# Side chains at a minibinder interface

The target is the SMODS and SLOG-associating 2TM effector domain-containing protein from Rhizobium.

Target sequence: MSEKWKKAEAFDITPEMPEEEIRKAAVDYAKCHSHWYEVQSRRMGELWNYITFSTIVLSAISSVVSAYNHDPEWRFIPAGLSALATFCAAYLTQFRVRDLWQIRESGRIDAEKLVAKAQLIGTAQNGAPFAEAIALRQELHDLELAQTEQFFVVPKKAKT

Starting minibinder sequence: SEKKMRKLVKAIADAVPAFDRQMAKDNPSAQKKADEIEKKIRDAQDAGAPPEAVVILIVILHFAFFFHYFFPELN

Backbone model:
């Protein structure tokens, strides 16, 4: 197991629990999910920034060395740098880094909506805290399924 | 000209560790790695390494930072 932070795997509530305890459990559970998506979104954004910067730097170095290089023995250096820059750019496209960043950011936003919903458990007139919390758990599970389908590339036509 | 080449190499030598350090702003271990990278580049320049060798070193160390930052379990 390699992840430092994990989604909460347990959501232990019973119908007999006080409303406040049910709400707190649901809020904590939703917040763990929101935090996980926040970290994943940040990591994908950092990866995109890093590889974009590397592509720019490698391209710039290659161009300058090619323009100012007087030594024929060095002719392979700009070609190697350009090939590496091309690989970096292709990596971003092939692994859909920007798309995956967007997917996780959308997941964060959706999870934050569920945190807000969890905070309102039991506040409606005929509130049913246990049933509301179970429905919230299902909504978070549905979010995870949608995220998995988008993240692991189910064959779908790309948007225009 | 060689003078322009050396100026550019120095600018890149300054920019790459600065970018790595900005990426690592919330991670002290990664900041230490970025500092080590900056020192290695500076030591090579002070030792008189050719600009071409300094460029190759910068590329190698930049990708070493990548693995340190994104795959800490491998370090």
């Amino acid at each position: 197991m390699s992840e430092k932070w994990k989604k909460a795997e347990a959501f232990d509530i019973t119908p007999e629990m006080p409303e406040e305890e049910i709400r707190k459990a649901a809020v904590d559970y939703a917040k763990c999910h929101s935090h996980w998506y926040e970290v994943q979104s940040r990591r994908m954004g950092e990866l995109w920034n890093y590889i974009t910067f590397s592509t720019i730097v490698l391209s710039a170095i290659s161009s300058v060395v090619s323009a100012y290089n007087h030594d024929p023995e060095w002719r392979f250096i700009p070609a190697g740098l350009s090939a590496l820059a091309t690989f970096c750019a292709a990596y971003l496209t092939q692994f859909r880094v920007r798309d995956l960043w967007q997917i996780r950011e959308s997941g964060r936003i959706d999870a934050e909506k569920l945190v807000a919903k969890a905070q309102l458990i039991g506040t409606a007139q005929n509130g049913a805290p246990f049933a509301e919390a179970i429905a919230l758990r299902q909504e978070l599970h549905d979010l995870e399924l949608a995220q998995t389908e988008q993240f692991f590339v189910v064959p779908k036509k790309a948007k225009t | 000209s060689e003078k322009k080449m050396r100026k550019l190499v120095k600018a890149i030598a300054d920019a790459v560790p600065a970018f790595d350090r900005q990426m690592a702003k919330d991670n002290p271990s990664a900041q230490k790695k970025a500092d080590e990278i900056e020192k290695k580049i500076r030591d090579a320049q002070d030792a008189g390494a050719p600009p071409e060798a300094v460029v190759i070193l910068i590329v190698i160390l930049h990708f070493a930072f990548f693995f340190h930052y994104f795959f800490p379990e491998l370090n």

All structures and binding outcomes here are computed predictions, not measurements.

## The aromatic side chains and their neighbors

The first variant combines two binder mutations, L8V and F66L. L8, in helix 1, rests on the target's V64, while F66, in helix 3, lies against the target's L47 and Y50. Looking at this pair, the predicted binding verdict is unfavorable relative to the starting design. No reliable bound structure emerges. Both replacements are hydrophobic but smaller, so lost packing at either site is a plausible cause.

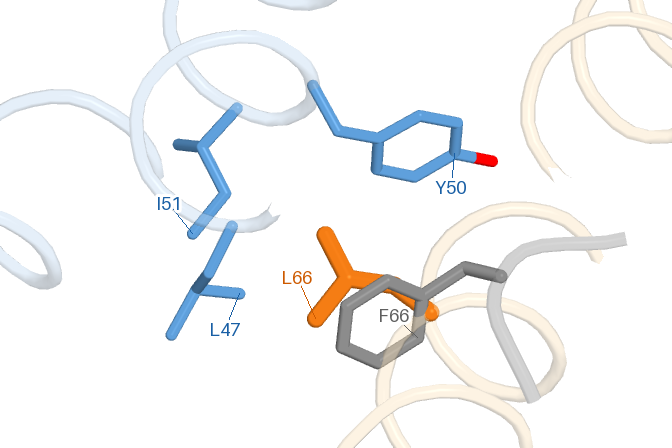
F66L beside target residues L47, Y50 and I51, with the old side chain gray, the new one orange and the target's residues blue. The close-ups each come from a single predicted structure, whose polar contacts are dashed; some don't hold up in repeat predictions, and the text doesn't count them.

V59R changes a helix 3 valine that touches the target's L58. Should it be made, recognition of the target is expected to deteriorate. The binder's placement becomes uncertain, perhaps because a long, charged side chain is costly to bury against leucine.

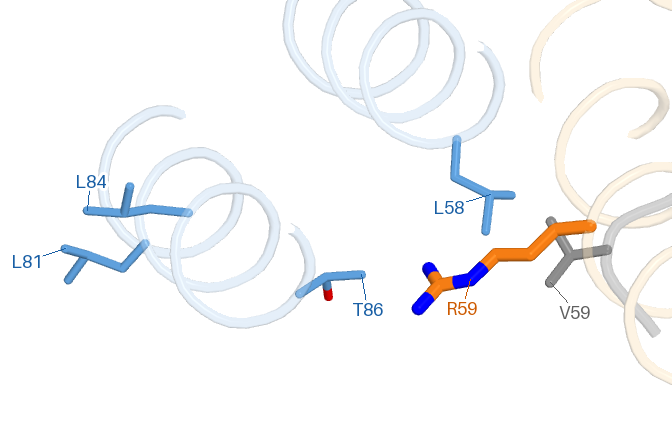
V59R with target residues L58, L81 and L84.

F19M and F70K replace two rings. F19, in helix 1, contacts the target's N49, Y50 and F53, and F70, in helix 3, contacts its E46, L47 and Y50. The computed verdict is reduced binding. Lysine could in principle pair with the target's E46, but there is no dependable complex to show this. Flexible chains may cover this surface less well than flat rings do.

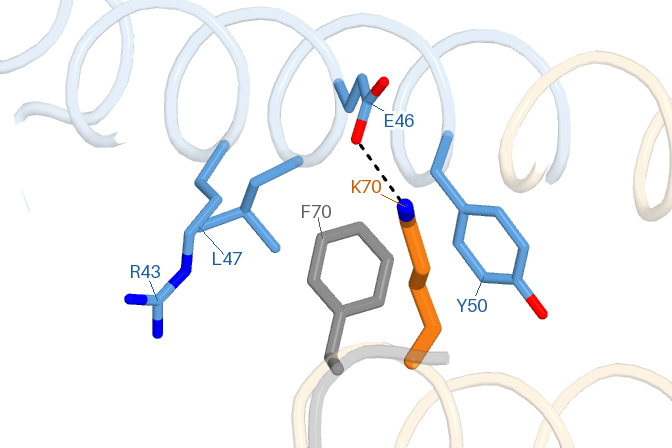
F70K with target residues R43, E46, L47 and Y50.

Next come Y69F and F70N. The binder's Y69 hydrogen-bonds to the target's E46, which the binder's F70 also touches. The resulting variant is modelled as a looser binder than the best design so far. Its contacts are unresolved, but phenylalanine lacks the hydroxyl for that bond, and asparagine offers little nonpolar surface. Either loss could matter.

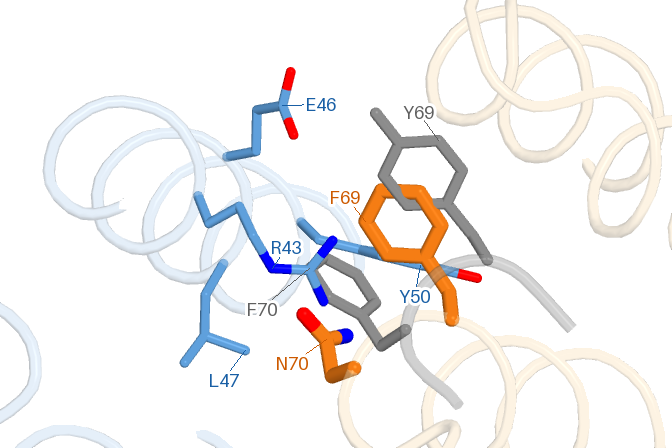
Y69F and F70N with target residues R43, E46, L47 and Y50.

F19I removes the ring beside the target's Y50 and F53, while F63W enlarges a helix 3 ring that meets the target's L58, L84 and C88. For these mutations, the predicted verdict is unfavorable. With no trustworthy complex, the cause is conjecture: isoleucine may leave a gap, or tryptophan may crowd its neighbors.

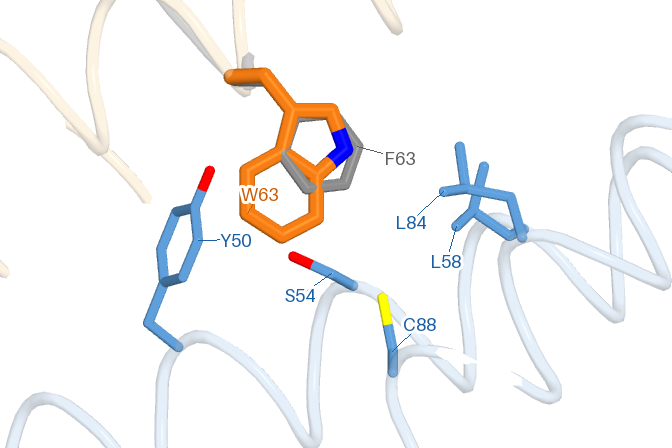
F63W laid onto the earlier design's pose, with target residues Y50, S54, L58, L84 and C88.

F19I now appears with F70L, making aliphatic two binder residues that touch the target's Y50. Should both be made, recognition is predicted to deteriorate. No convincing binding arrangement appears. Since both positions stay nonpolar, hydrophobicity alone seems insufficient at one or both.

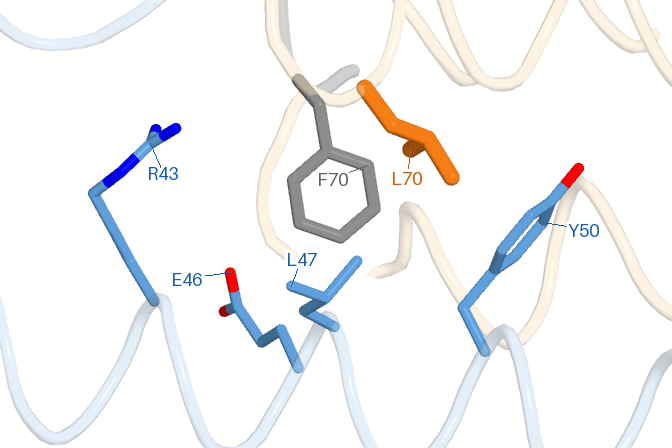
F70L with target residues R43, E46, L47 and Y50.

F19V shortens the side chain on the target's Y50 and F53, and E52N neutralizes a helix 3 glutamate lying against the target's W74. The modelled verdict is reduced binding, and the new contacts cannot be assigned. Every variant lacking F19 so far fares worse, which suggests that its ring is useful, although each carries a second mutation.

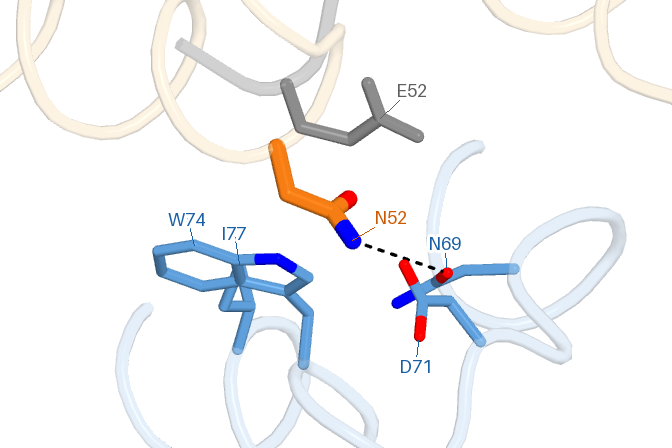
E52N with target residues N69, D71, W74 and I77.

## Helix 1 and the helix 3 contacts alongside it

L8G and V9I are made together, still on the starting design. The binder's L8 sits on the target's V64, whereas its V9 has no consistent target contact. This variant is predicted to be a far tighter binder, and it becomes the best design so far, with both mutations carried forward.

G8 and I9 only graze the target's V64, but the binder's M5 gains packing with the target's N69, and the binder's H62 with the target's S54. Removing leucine's bulk may let the helices settle differently, or isoleucine may improve the fit. Neither mutation is tested alone, so neither can take the credit.

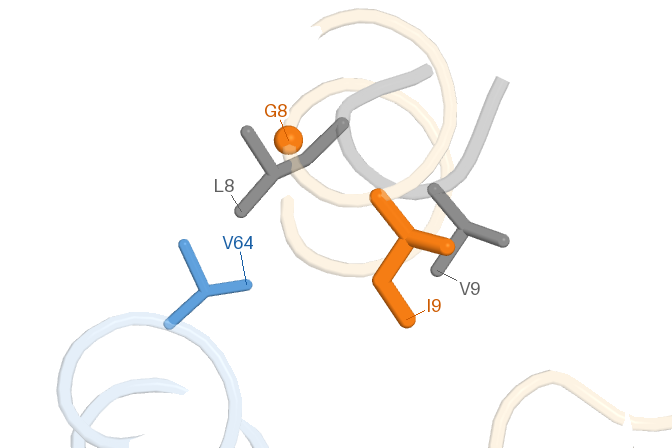
L8G and V9I with target residue V64.

M5D and Y69R introduce charges at opposite ends of the interface. M5 nestles among the target's V64, V65, Y68 and N69, and Y69 hydrogen-bonds to the target's E46. Looking at this pair, the computed verdict is strongly unfavorable. The bound geometry is uncertain. Aspartate probably suits a largely nonpolar patch poorly, and any attraction between arginine and the target's E46 does not rescue the variant.

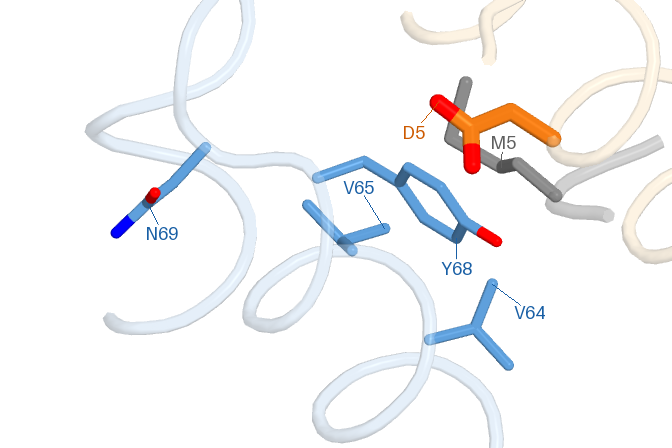
M5D with target residues V64, V65, Y68 and N69.

V59F puts a ring in place of the valine on the target's L58. With this mutation, recognition is expected to deteriorate sharply, and no credible complex is obtained. Both arginine and phenylalanine do poorly here, so limited room is a likelier common explanation than charge.

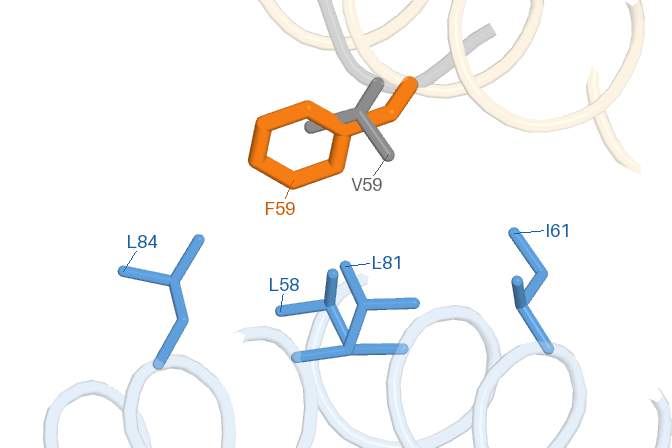
V59F with target residues L58, I61, L81 and L84.

I12F is paired with F19M, both in helix 1. I12 fits against the target's A60 and I61, and F19 against its N49, Y50 and F53. The predicted verdict is greatly reduced binding. The structure is too uncertain to say why, though crowding at position 12 and loss of the ring at 19 are both candidates.

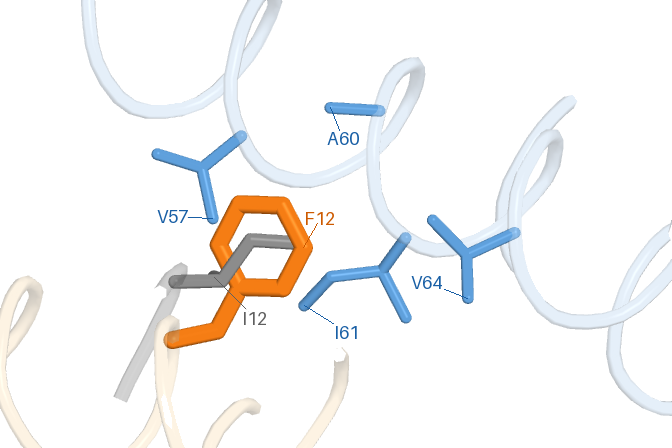
I12F with target residues V57, A60, I61 and V64.

M5L exchanges the methionine on the target's V64, V65, Y68 and N69 for a side chain of similar size. The result is modelled as about as tight a binder as the best design so far, and M5 stays. Leucine reaches the same residues, which suggests that the sulfur is dispensable. Elsewhere, the binder's F63 and F66 lose their packing with the target's L58 and L47, respectively, at no evident cost.

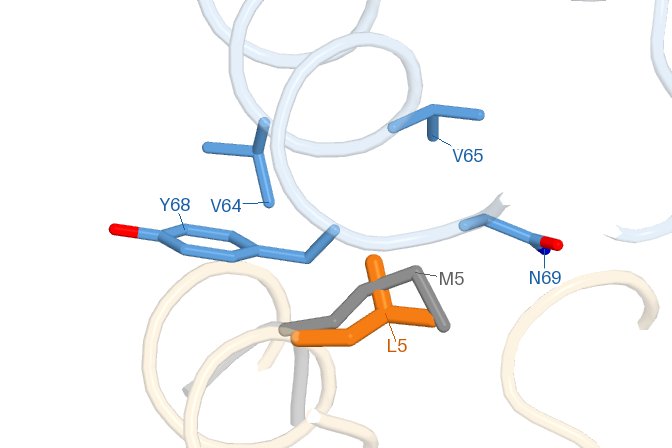
M5L with target residues V64, V65, Y68 and N69.

K4E and D20H alter the charges along helix 1. K4 leans on the target's Y68, and D20 just brushes the target's Y50. For this pair, the predicted binding verdict is favorable, and both mutations join the best design so far.

E4 still leans on the target's Y68, and H20 makes no lasting contact. The binder's H62 and F63 lose packing with the target's S54 and L58, respectively. These contacts do not explain the gain. One possibility is helix stabilization, since glutamate generally suits a helix's N-terminal end and aspartate is a poor helix former.

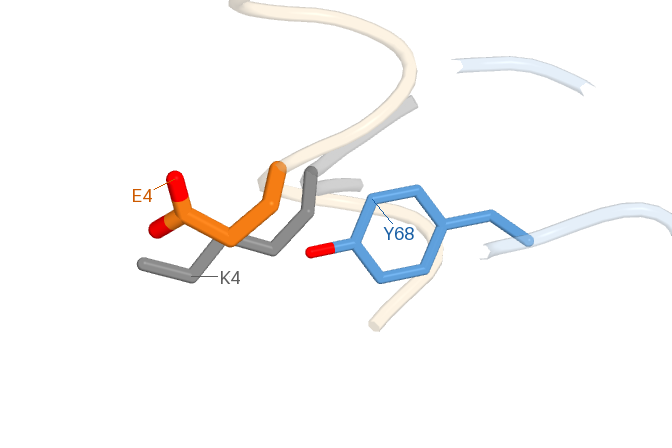
K4E with target residue Y68.

## The middle of the interface

V16W and H62Y enlarge two central binder residues. V16, in helix 1, touches the target's F53 and V57. H62, in helix 3, hydrogen-bonds to the target's Y50 and S54 and lies against its Y50 and F53. Should both be made, modelled recognition deteriorates greatly. The binder finds no well-defined position, possibly because one or both larger rings hold the surfaces apart.

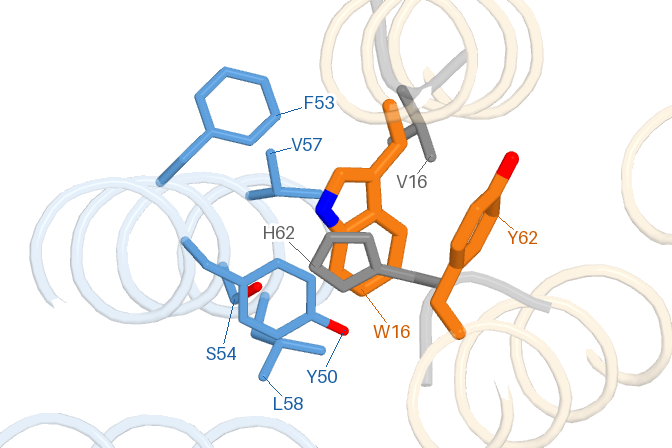
V16W and H62Y with target residues Y50, F53, S54, V57 and L58.

V55W and V59D replace helix 3 valines that contact the target's I61 and L58, respectively. The computed verdict is much reduced binding. W55 spreads across the target's I61, V65, W74, I77 and L81, while D59 scarcely reaches its L58, I61 and L81. The binder's H62 also loses a hydrogen bond to the target's Y50. A carboxylate among nonpolar residues is a likely penalty, though tryptophan may also act as a wedge. Broader contact at one position does not guarantee a better design.

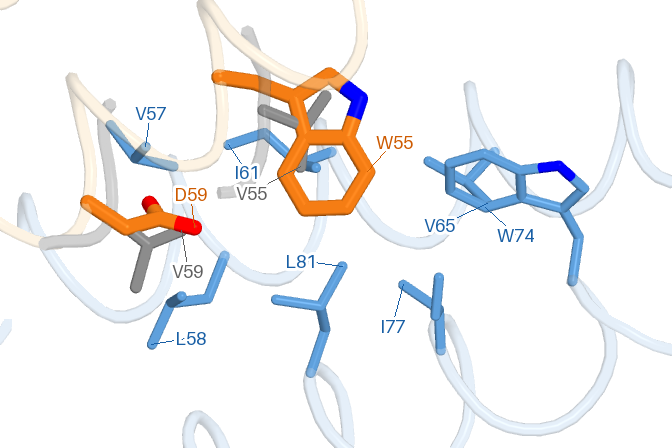
V55W and V59D with target residues L58, I61, V65, W74, I77 and L81.

V16M and H62M revisit the valine on the target's F53 and V57 and the histidine bonded to its Y50 and S54. This variant is predicted to bind about as tightly as the best design so far and is not kept. M16 retains valine's partners. M62 keeps the backbone hydrogen bond to the target's Y50 and lies against its S54 and V57. Flexible packing, along with shifts elsewhere, may offset histidine's lost side-chain bonds.

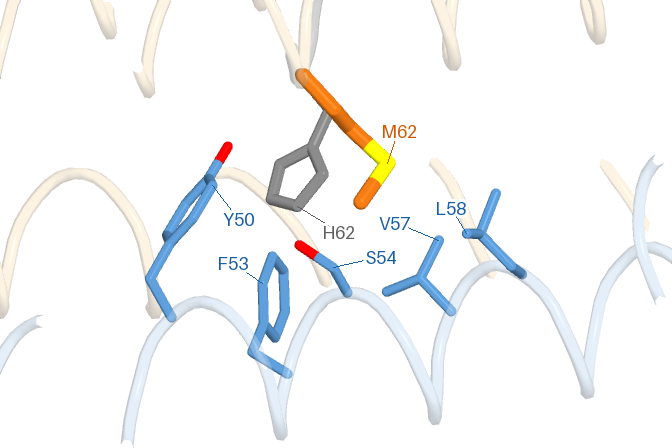
H62M with target residues Y50, F53, S54, V57 and L58.

## The start of helix 3

E52G removes the side chain resting on the target's W74. Looking at this mutation, the predicted verdict is neutral, so E52 remains. G52 only skims the target's W74 and I77, while the binder's M5, H20 and F63 pick up the target's V65, Y50 and L58, respectively. Either glutamate contributes little, or these gains make up for it.

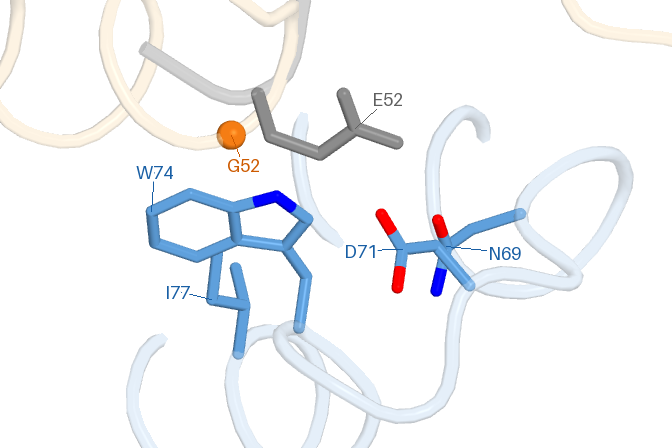
E52G with target residues N69, D71, W74 and I77.

V55L lengthens the side chain on the target's I61. Should it be made, recognition is expected to continue essentially unaltered, and it is not carried forward. L55 reaches the target's V64 as well as I61, but the binder's E4 and M5 lose the target's Y68 and V64, respectively. Contact seems mainly to be redistributed.

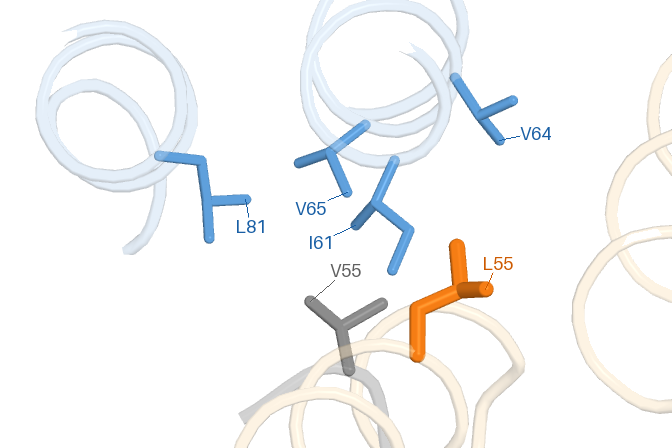
V55L with target residues I61, V64, V65 and L81.

V55A shortens that same side chain on the target's I61. The predicted verdict is improved binding, and the mutation is kept. A55 makes only glancing contact with the target's I61 and V65. However, the binder's M5, I9 and H20 gain packing with the target's V65, V64 and Y50, respectively, while its F19 loses the target's N69. A small residue here may let helix 1 sit closer, which would fit the lack of benefit from leucine.

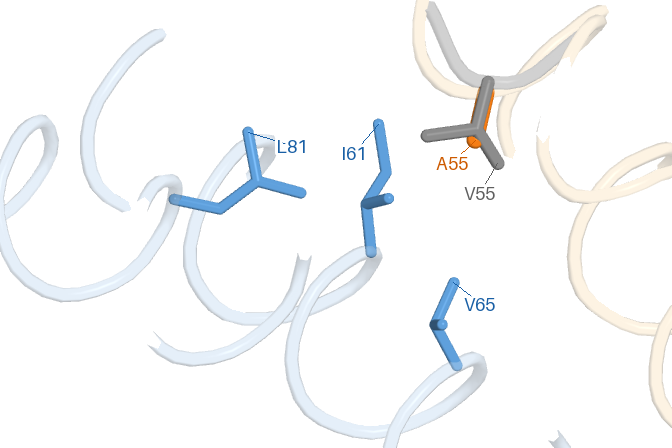
V55A with target residues I61, V65 and L81.

## The interface as a whole

The best design overall carries K4E, L8G, V9I, D20H and V55A. It is predicted to bind far better than the starting design, and its interface is modelled with confidence.

Final sequence: SEKEMRKGIKAIADAVPAFHRQMAKDNPSAQKKADEIEKKIRDAQDAGAPPEAVAILIVILHFAFFFHYFFPELN

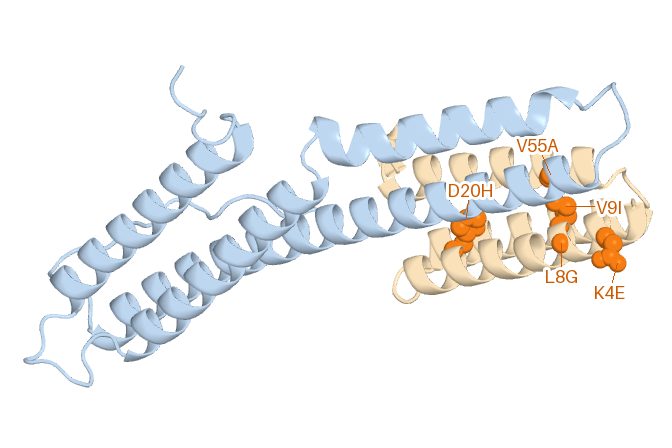
The final complex, with the target pale blue, the binder pale orange and the side chains that differ from the start as orange spheres.

The predictions favor a mostly nonpolar face built from binder helices 1 and 3. Along the target's V57, L58, I61 and V64, they favor modest binder side chains: isoleucine at 12, valine or methionine at 16, alanine at 55, valine at 59, and G8 together with I9. Binder position 5 accepts methionine or leucine, E4 and H20 help as a pair, and position 52 can do without its side chain.

Around the target's Y50, the predictions favor keeping the binder's F19, F66 and F70, with its Y69 hydrogen-bonded to the target's E46, although this evidence comes from paired mutations. Binder position 62 suits histidine, or methionine when accompanied by M16.

They argue against bulk or charge at binder position 59, and against combinations that strip away those rings, place aspartate at 5, or put larger aromatics at 12, 16, 55, 62 or 63.